This site on bacterial thioredoxin posed a problem of mixed chemistry. Across a helix, a strand and neighboring loops, arginine and lysine side chains lay among hydrophobic ones, so an antibody Fv had to accommodate positive charge while covering nonpolar surface. Every structure and outcome here was computed, and none was measured.

Target sequence: MAENIVVLSDANFDNEVGQSDLPVLVDFWAPWCGPCLMVAPVVEKLAEEYKGKCKFGKLNVDENPVTAGRFGIRSIPTLILFKDGQIVDKVIGAVPKETIEEMIKKAL

Starting Fv: VH: QVQLQQSGAEVKKPGSSVKVSCKASGGFSIYASVSWVRQAPGQGLEWMGGILPFYGKANYAQKFQGRVTITADESTSTAYMELSSLRSEDTAVYYCAQEDDLGPGLEYWGKGTLVTVSS VL: SYVLTQPPSASGTPGQRVAISCSGSNSNGRGFVVHWYQQLPGAAPKLLIYSGDQRPSGVPDRFSGSNSGTSASLAISRLQSEDEADYYCAALDFGSRTDVFGGGTKVTVL

This is the structural model for those sequences.
Amino acid sequence: MAENIVVLSDANFDNEVGQSDLPVLVDFWAPWCGPCLMVAPVVEKLAEEYKGKCKFGKLNVDENPVTAGRFGIRSIPTLILFKDGQIVDKVIGAVPKETIEEMIKKAL
Amino acid sequence: QVQLQQSGAEVKKPGSSVKVSCKASGGFSIYASVSWVRQAPGQGLEWMGGILPFYGKANYAQKFQGRVTITADESTSTAYMELSSLRSEDTAVYYCAQEDDLGPGLEYWGKGTLVTVSS
Amino acid sequence: SYVLTQPPSASGTPGQRVAISCSGSNSNGRGFVVHWYQQLPGAAPKLLIYSGDQRPSGVPDRFSGSNSGTSASLAISRLQSEDEADYYCAALDFGSRTDVFGGGTKVTVL
């Protein structure tokens, strides 16, 4: 996992996402999810490209049921963009890099 | 606002099937699920299953696995629940309900469809 | 899969505070988040609280939710006669990809 991607949990979500000065893209995933593993390198690449402009986090839904339930995660991968603690955009599934980049730009 | 319009009441024989429809006026939300929840007379709410209409992905409660089929037609904004091998204990009001696009929880509810299974 | 346990009933007089618990029977040190539904007699359920503590537009502020670890609570302050209804907690169990409802709590206003 790239150093500029925060490992999110039920304990740190509000601090890392809710109190962030930057928009935060959150990747909801699980290790058994093949499509999640396909999205991971795309998110890592975007985390490098948007360093200083967007914060990136990953949340394992198996280990963090409170946060997964809080945002109604029914299918993975799900990518949610937060700004000022509010949801700006959401996509479900293994989407192309360009789709994720369009999401990020809505919050810049 | 989203309004969910369900098909009318049905009376069925044991062993038959029923298919209840639920039309979303104004269309389905892209990211929101549609759920089917039933309530037998004098009993609580029981989640049967749900679907993400634009993703075609249905999930079912274990109790109903193998007897229930949930589908959605995006072009008509209509979801369907079919329950087979009906028994008298399947007599209930069947609700469809939908989440809001960005918030969890079933915000929009149909008025319910009474299905009576009598021998 | 989760089993959500609620007391079958609760009661109060007008103006009092009533609280309804919701707990998971299979919690193994992990928490959960519930949504609360109100069902008035003869009506479809209505979303009352979502994501543990959020009120939809139009829900009075005397309804509040809390979610802590493996338990959750709905509180009705300044109880009114129109609050006499059945109340259900519900949660998403992502592991089984299913929703679960609690058994419901009948609130009586005395």

Numbering runs sequentially along each chain. Antibody residues are marked heavy or light, and unmarked residues belong to the target.

In the starting model, heavy S33, heavy E99, light L92, light F94 and light D99 surrounded R74 in a target loop. Heavy Y31 and heavy Y55 met the strand around I92, while light CDR1 and CDR2 faced the helix containing P65 and R70.

Trial 1 combined heavy L52->R, heavy L102->E and light L92->N, and predicted binding was weaker. The new CDR2 arginine sat near R74, where like charges may have repelled, and heavy S33 lost its hydrogen bond to that residue. The asparagine gave up the leucine's close fit against G72 and R74, while the glutamate found no steady partner. No single swap could be blamed.

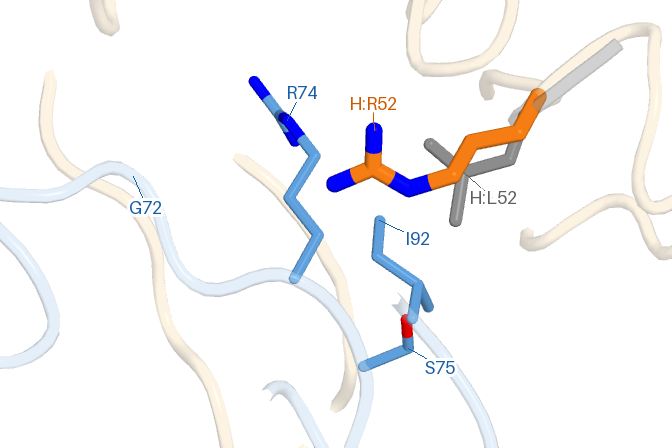
Heavy L52->R is shown with G72, R74, S75 and I92, the old side chain in gray, the new one in orange and target residues in blue. Only one of the repeated predictions is pictured each time, with dashes for its possible hydrogen bonds; the text goes by what most predictions agree on, which may be fewer bonds.

In trial 2, heavy K57->L in CDR2 was predicted to be tolerated, with no real change. The lysine had no steady contact and the leucine only brushed S75, suggesting a peripheral position. The starting design was kept.

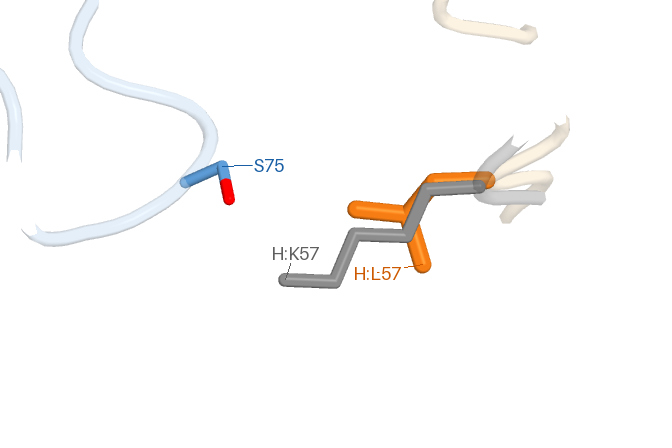
Heavy K57->L is shown with S75.

Heavy S33->N, heavy L52->F and heavy P104->F, made together in trial 3, were predicted to be severely damaging. Each enlarged a side chain, beside R74, S75 and F71 respectively. Crowding was plausible, but the complex could not be modelled reliably enough to tell.

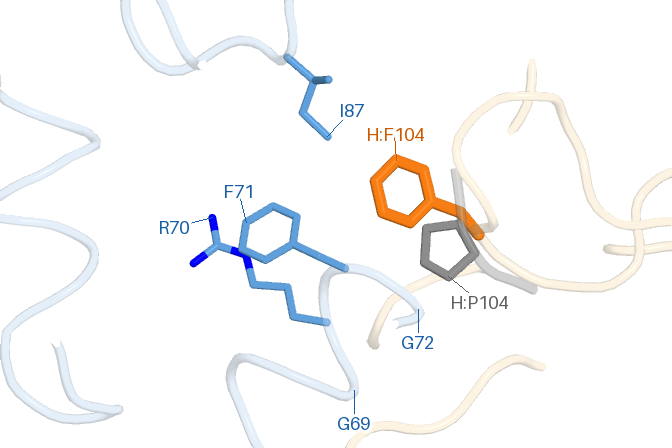
Heavy P104->F is shown with G69, R70, F71, G72 and I87.

Trial 4 tested heavy S33->P alone and scored far below the best design so far. Proline still touched R74 but lacked the hydroxyl to hydrogen-bond with it, and heavy Y31 slipped away from K90. Both the lost bond and a constrained CDR1 backbone may have contributed.

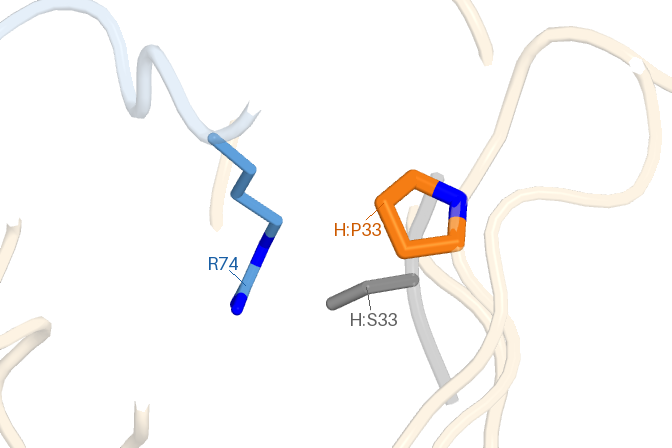
Heavy S33->P is shown with R74.

Light R30->D, in trial 5, was predicted to improve binding and was carried forward. This CDR1 position kept its contact with P65 but lost a hydrogen bond to the backbone of D62. Heavy L102 gained contact with K90, while light V33 and light S51 loosened against the helix. These changes did not clearly explain the gain.

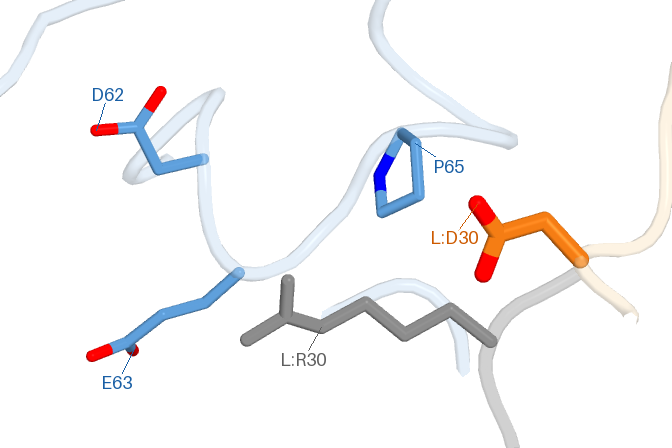
Light R30->D is shown with D62, E63 and P65.

Trial 6 brought together heavy I30->R, heavy K57->T and light T98->V, which were predicted to boost binding. None of these CDR positions touched the target steadily before or after, and a backbone hydrogen bond from heavy D101 to K90 disappeared. The cause was therefore unclear, and all three swaps joined the best design so far as a group.

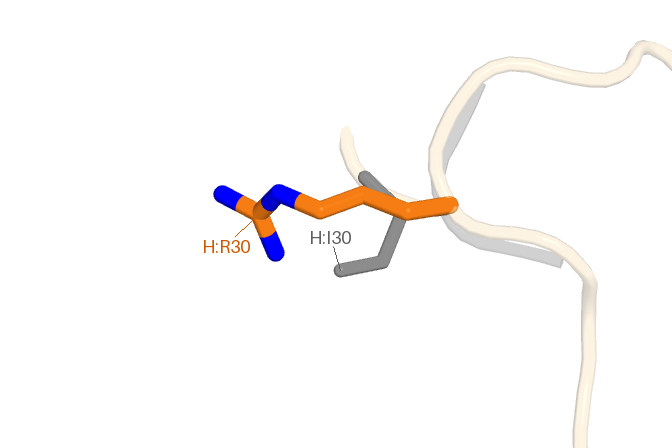
Heavy I30->R is shown with no target residue close enough to draw.

With light D99->W in trial 7, predicted binding was much weaker. The CDR3 aspartate had formed a salt bridge with R74, which a bulky, neutral indole could not replace. No dependable model emerged, but the result suggested that this arginine needed its acidic partner.

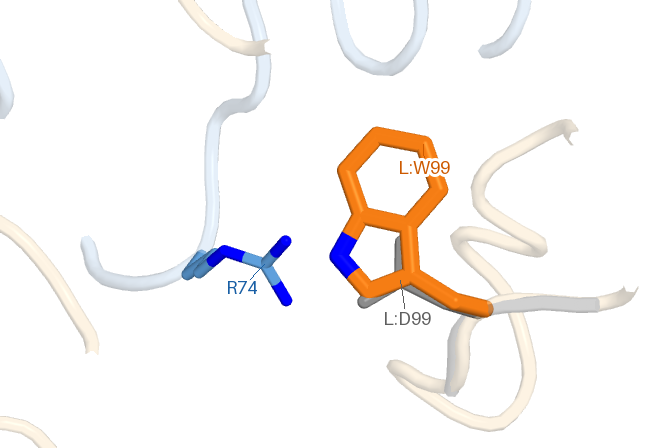
Light D99->W is shown with R74, the variant laid onto the earlier design's pose.

Trial 8, heavy D101->T in CDR3, was predicted to impair binding sharply. The aspartate had only grazed K90, and the variant's placement was uncertain. So faint a contact did not explain the loss, although charge attraction or loop shape might have mattered.

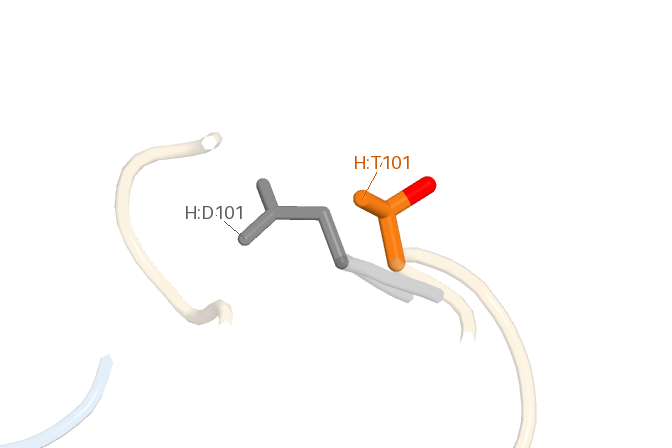
Heavy D101->T is shown with no target residue near enough to draw.

Light F32->L in trial 9 scored about level with the best design so far and was not kept. The CDR1 ring had skimmed V66, and the leucine made no steady contact. Light R97 gained a hydrogen bond to the R74 backbone while heavy L102 left K90, so small shifts may have balanced out.

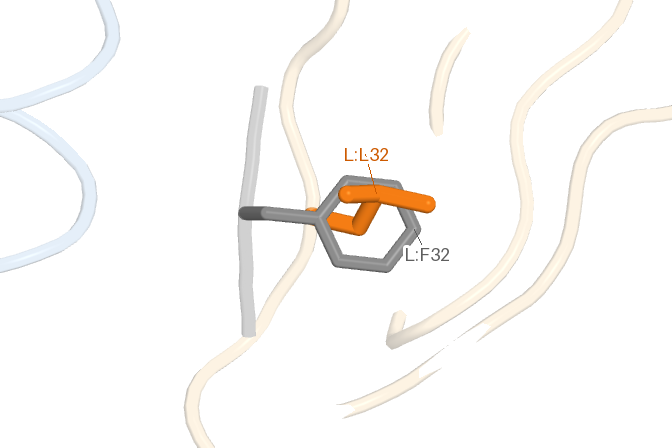
Light F32->L is shown with no target residue within drawing range.

Trial 10 combined heavy S33->D, light L92->D and light F94->R and was predicted to diminish binding greatly. In light CDR3, the leucine had rested against G69, G72 and R74, and the phenylalanine against V61, A68, I73 and R74. Putting charges on these largely nonpolar contacts probably cost more than extra acids near R74 could repay. Without a reliable model or separate swaps, this remained an inference.

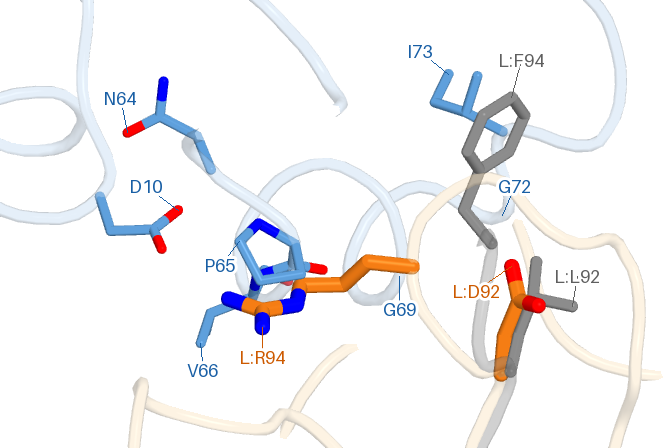
Light F94->R and light L92->D are shown with target residues including P65, V66, G69, G72 and I73, the variant laid onto the earlier design's pose.

In trial 11, light V34->A was predicted to be advantageous and entered the best design so far. Neither side chain contacted the target steadily. However, neighboring light H35 gained a hydrogen bond to the G69 backbone, light S51 regained side-chain contact with R70, and heavy E99 settled against R74. The smaller residue may have let CDR1 sit better on the helix.

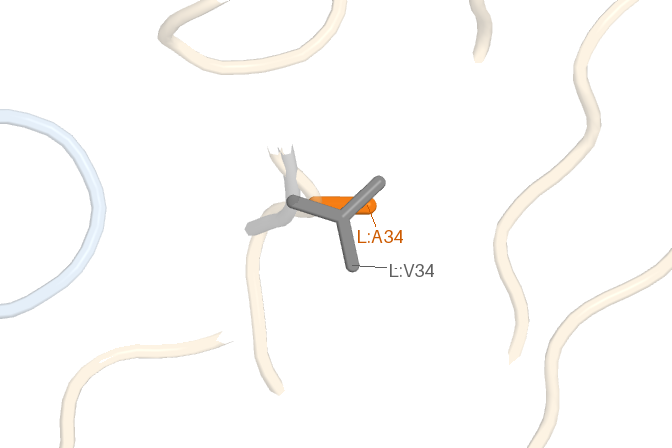
Light V34->A is shown with no target residue close enough to draw.

Heavy Y31->F, heavy L52->D and light S51->R scored far below that design in trial 12. The phenylalanine kept K90 but lost the tyrosine's contacts with V91 and I92. The aspartate gained a hydrogen bond to S75, while the arginine lay against R70 and F71 without the serine's bond to the R70 backbone. Light H35 also lost its bond to G69. Disruption at both strand and helix seemed to outweigh the new bond.

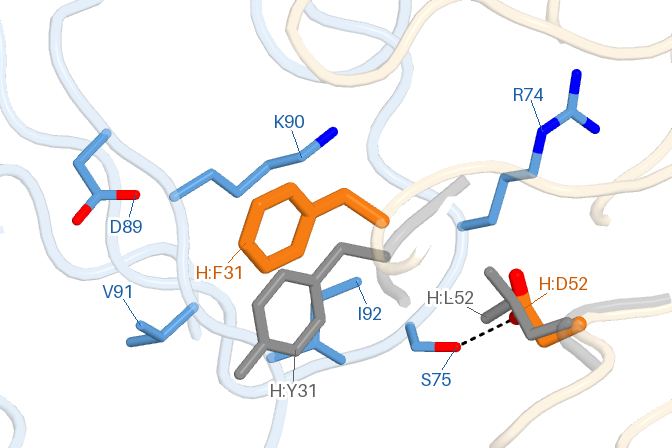
Heavy Y31->F and heavy L52->D are shown with R74, S75, D89, K90, V91 and I92.

Trial 13 made heavy L52->I, light F94->A and light D99->E, and predicted binding was weaker. The isoleucine kept the same faint contacts, and the glutamate preserved the salt bridge to R74. Alanine, however, reached only A68, where the ring had covered W32, V61 and I73 through I76. That lost hydrophobic coverage was the likeliest cause, though it was not isolated.

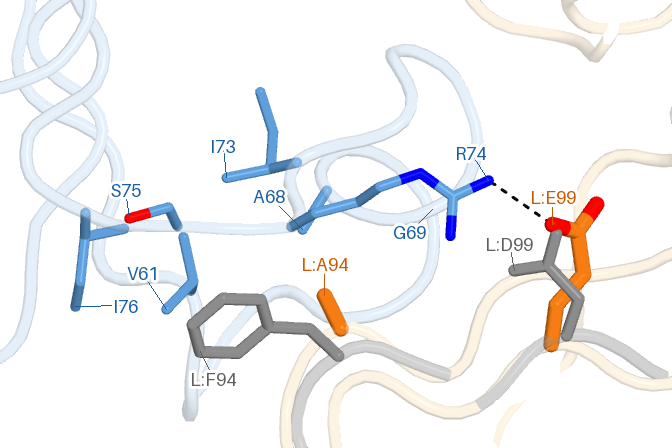
Light F94->A and light D99->E are shown with V61, A68, G69, I73, R74, S75 and I76.

Light G31->I, in trial 14, was predicted to be highly damaging. Isoleucine made fuller contact with V66 than glycine had, but light F94 shifted away from W32 and S75. A branched side chain may have distorted CDR1 or nudged the light chain out of position.

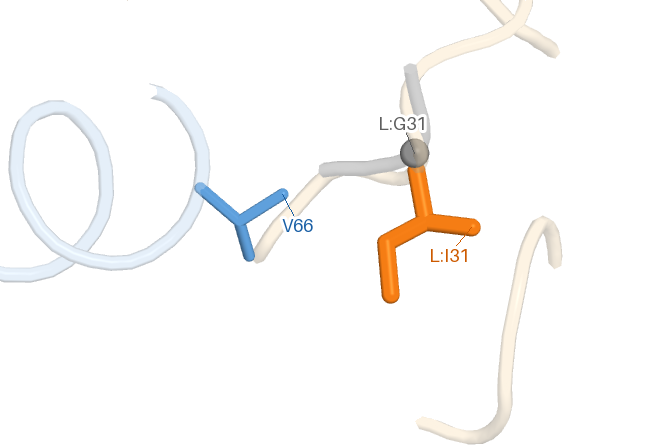
Light G31->I is shown with V66.

Trial 15, heavy Y55->F in CDR2, left predicted binding essentially unchanged and was not adopted. The ring stayed against I92 while the hydrogen bond to its backbone vanished, suggesting that the hydroxyl was dispensable.

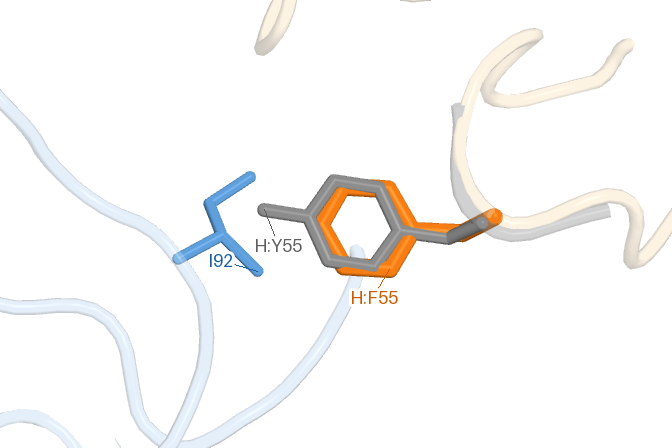
Heavy Y55->F is shown with I92.

In trial 16, heavy Y31->L, heavy E99->Y and light H35->Q were together predicted to impair binding severely. The leucine lost V91, and the glutamine lost the histidine's contacts with G69 and R70. The tyrosine offered R74 a hydrogen bond in place of a salt bridge, and heavy S33 disengaged from it. Any of these losses could have contributed.

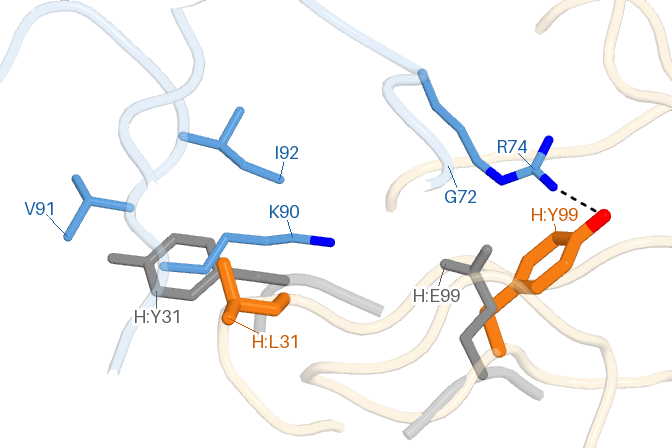
Heavy Y31->L and heavy E99->Y are shown with G72, R74, K90, V91 and I92.

Trial 17, light V33->G, scored far below the best design so far. The valine had leaned on R70, which glycine hardly reached. Light D30 also left P65, and light H35 lost its bond to G69, suggesting that the valine helped brace CDR1 against the helix.

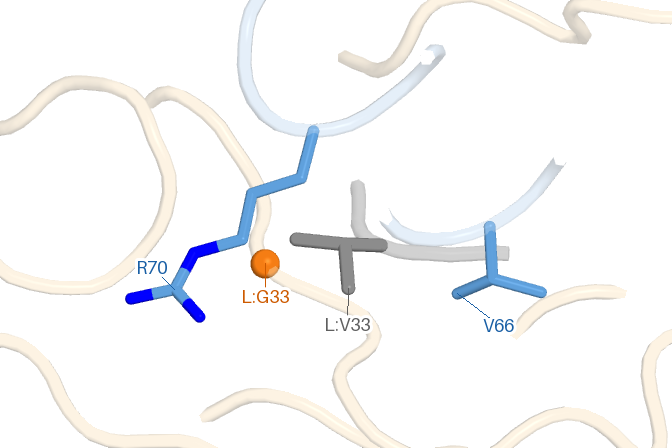
Light V33->G is shown with V66 and R70.

The best design overall came from trial 11 and carried heavy I30->R, heavy K57->T, light R30->D, light V34->A and light T98->V. Its predicted binding was far stronger than at the start, and its interface was modelled with confidence.

Final Fv: VH: QVQLQQSGAEVKKPGSSVKVSCKASGGFSRYASVSWVRQAPGQGLEWMGGILPFYGTANYAQKFQGRVTITADESTSTAYMELSSLRSEDTAVYYCAQEDDLGPGLEYWGKGTLVTVSS VL: SYVLTQPPSASGTPGQRVAISCSGSNSNGDGFVAHWYQQLPGAAPKLLIYSGDQRPSGVPDRFSGSNSGTSASLAISRLQSEDEADYYCAALDFGSRVDVFGGGTKVTVL

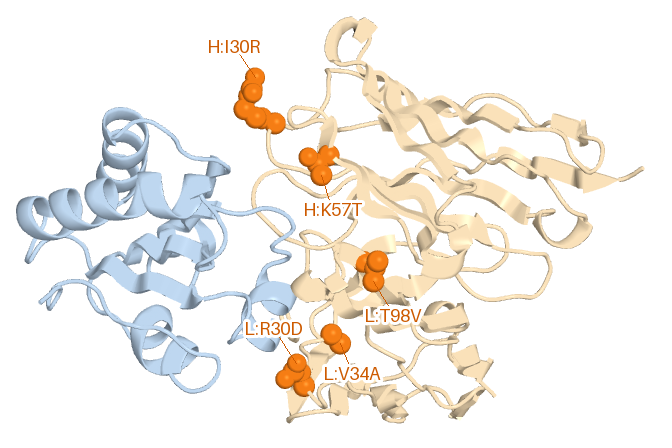
The final complex is shown with the target in pale blue, the binder in pale orange and side chains that differ from the start as orange spheres.

The predictions favored surrounding R74 with acids at heavy 99 and light 99, a small hydrogen-bonding serine at heavy 33, and hydrophobic cover from light L92 and light F94. Along the strand, they favored keeping heavy Y31 and heavy D101, with either tyrosine or phenylalanine at heavy 55. At the helix, the preferred arrangement was light D30, G31, V33 and A34, with light H35 and light S51 bonding to the target backbone. Support for heavy Y31, heavy E99 and light H35, S51, L92 and F94 came from contacts and combined swaps only.

The predictions argued against removing an acid beside R74, adding bulk at light 31 or stripping the side chain from light 33. More tentatively, they disfavored placing arginine next to the target's arginines or charge on its hydrophobic patch. The computed gains came from peripheral swaps that left the R74 salt bridges in place.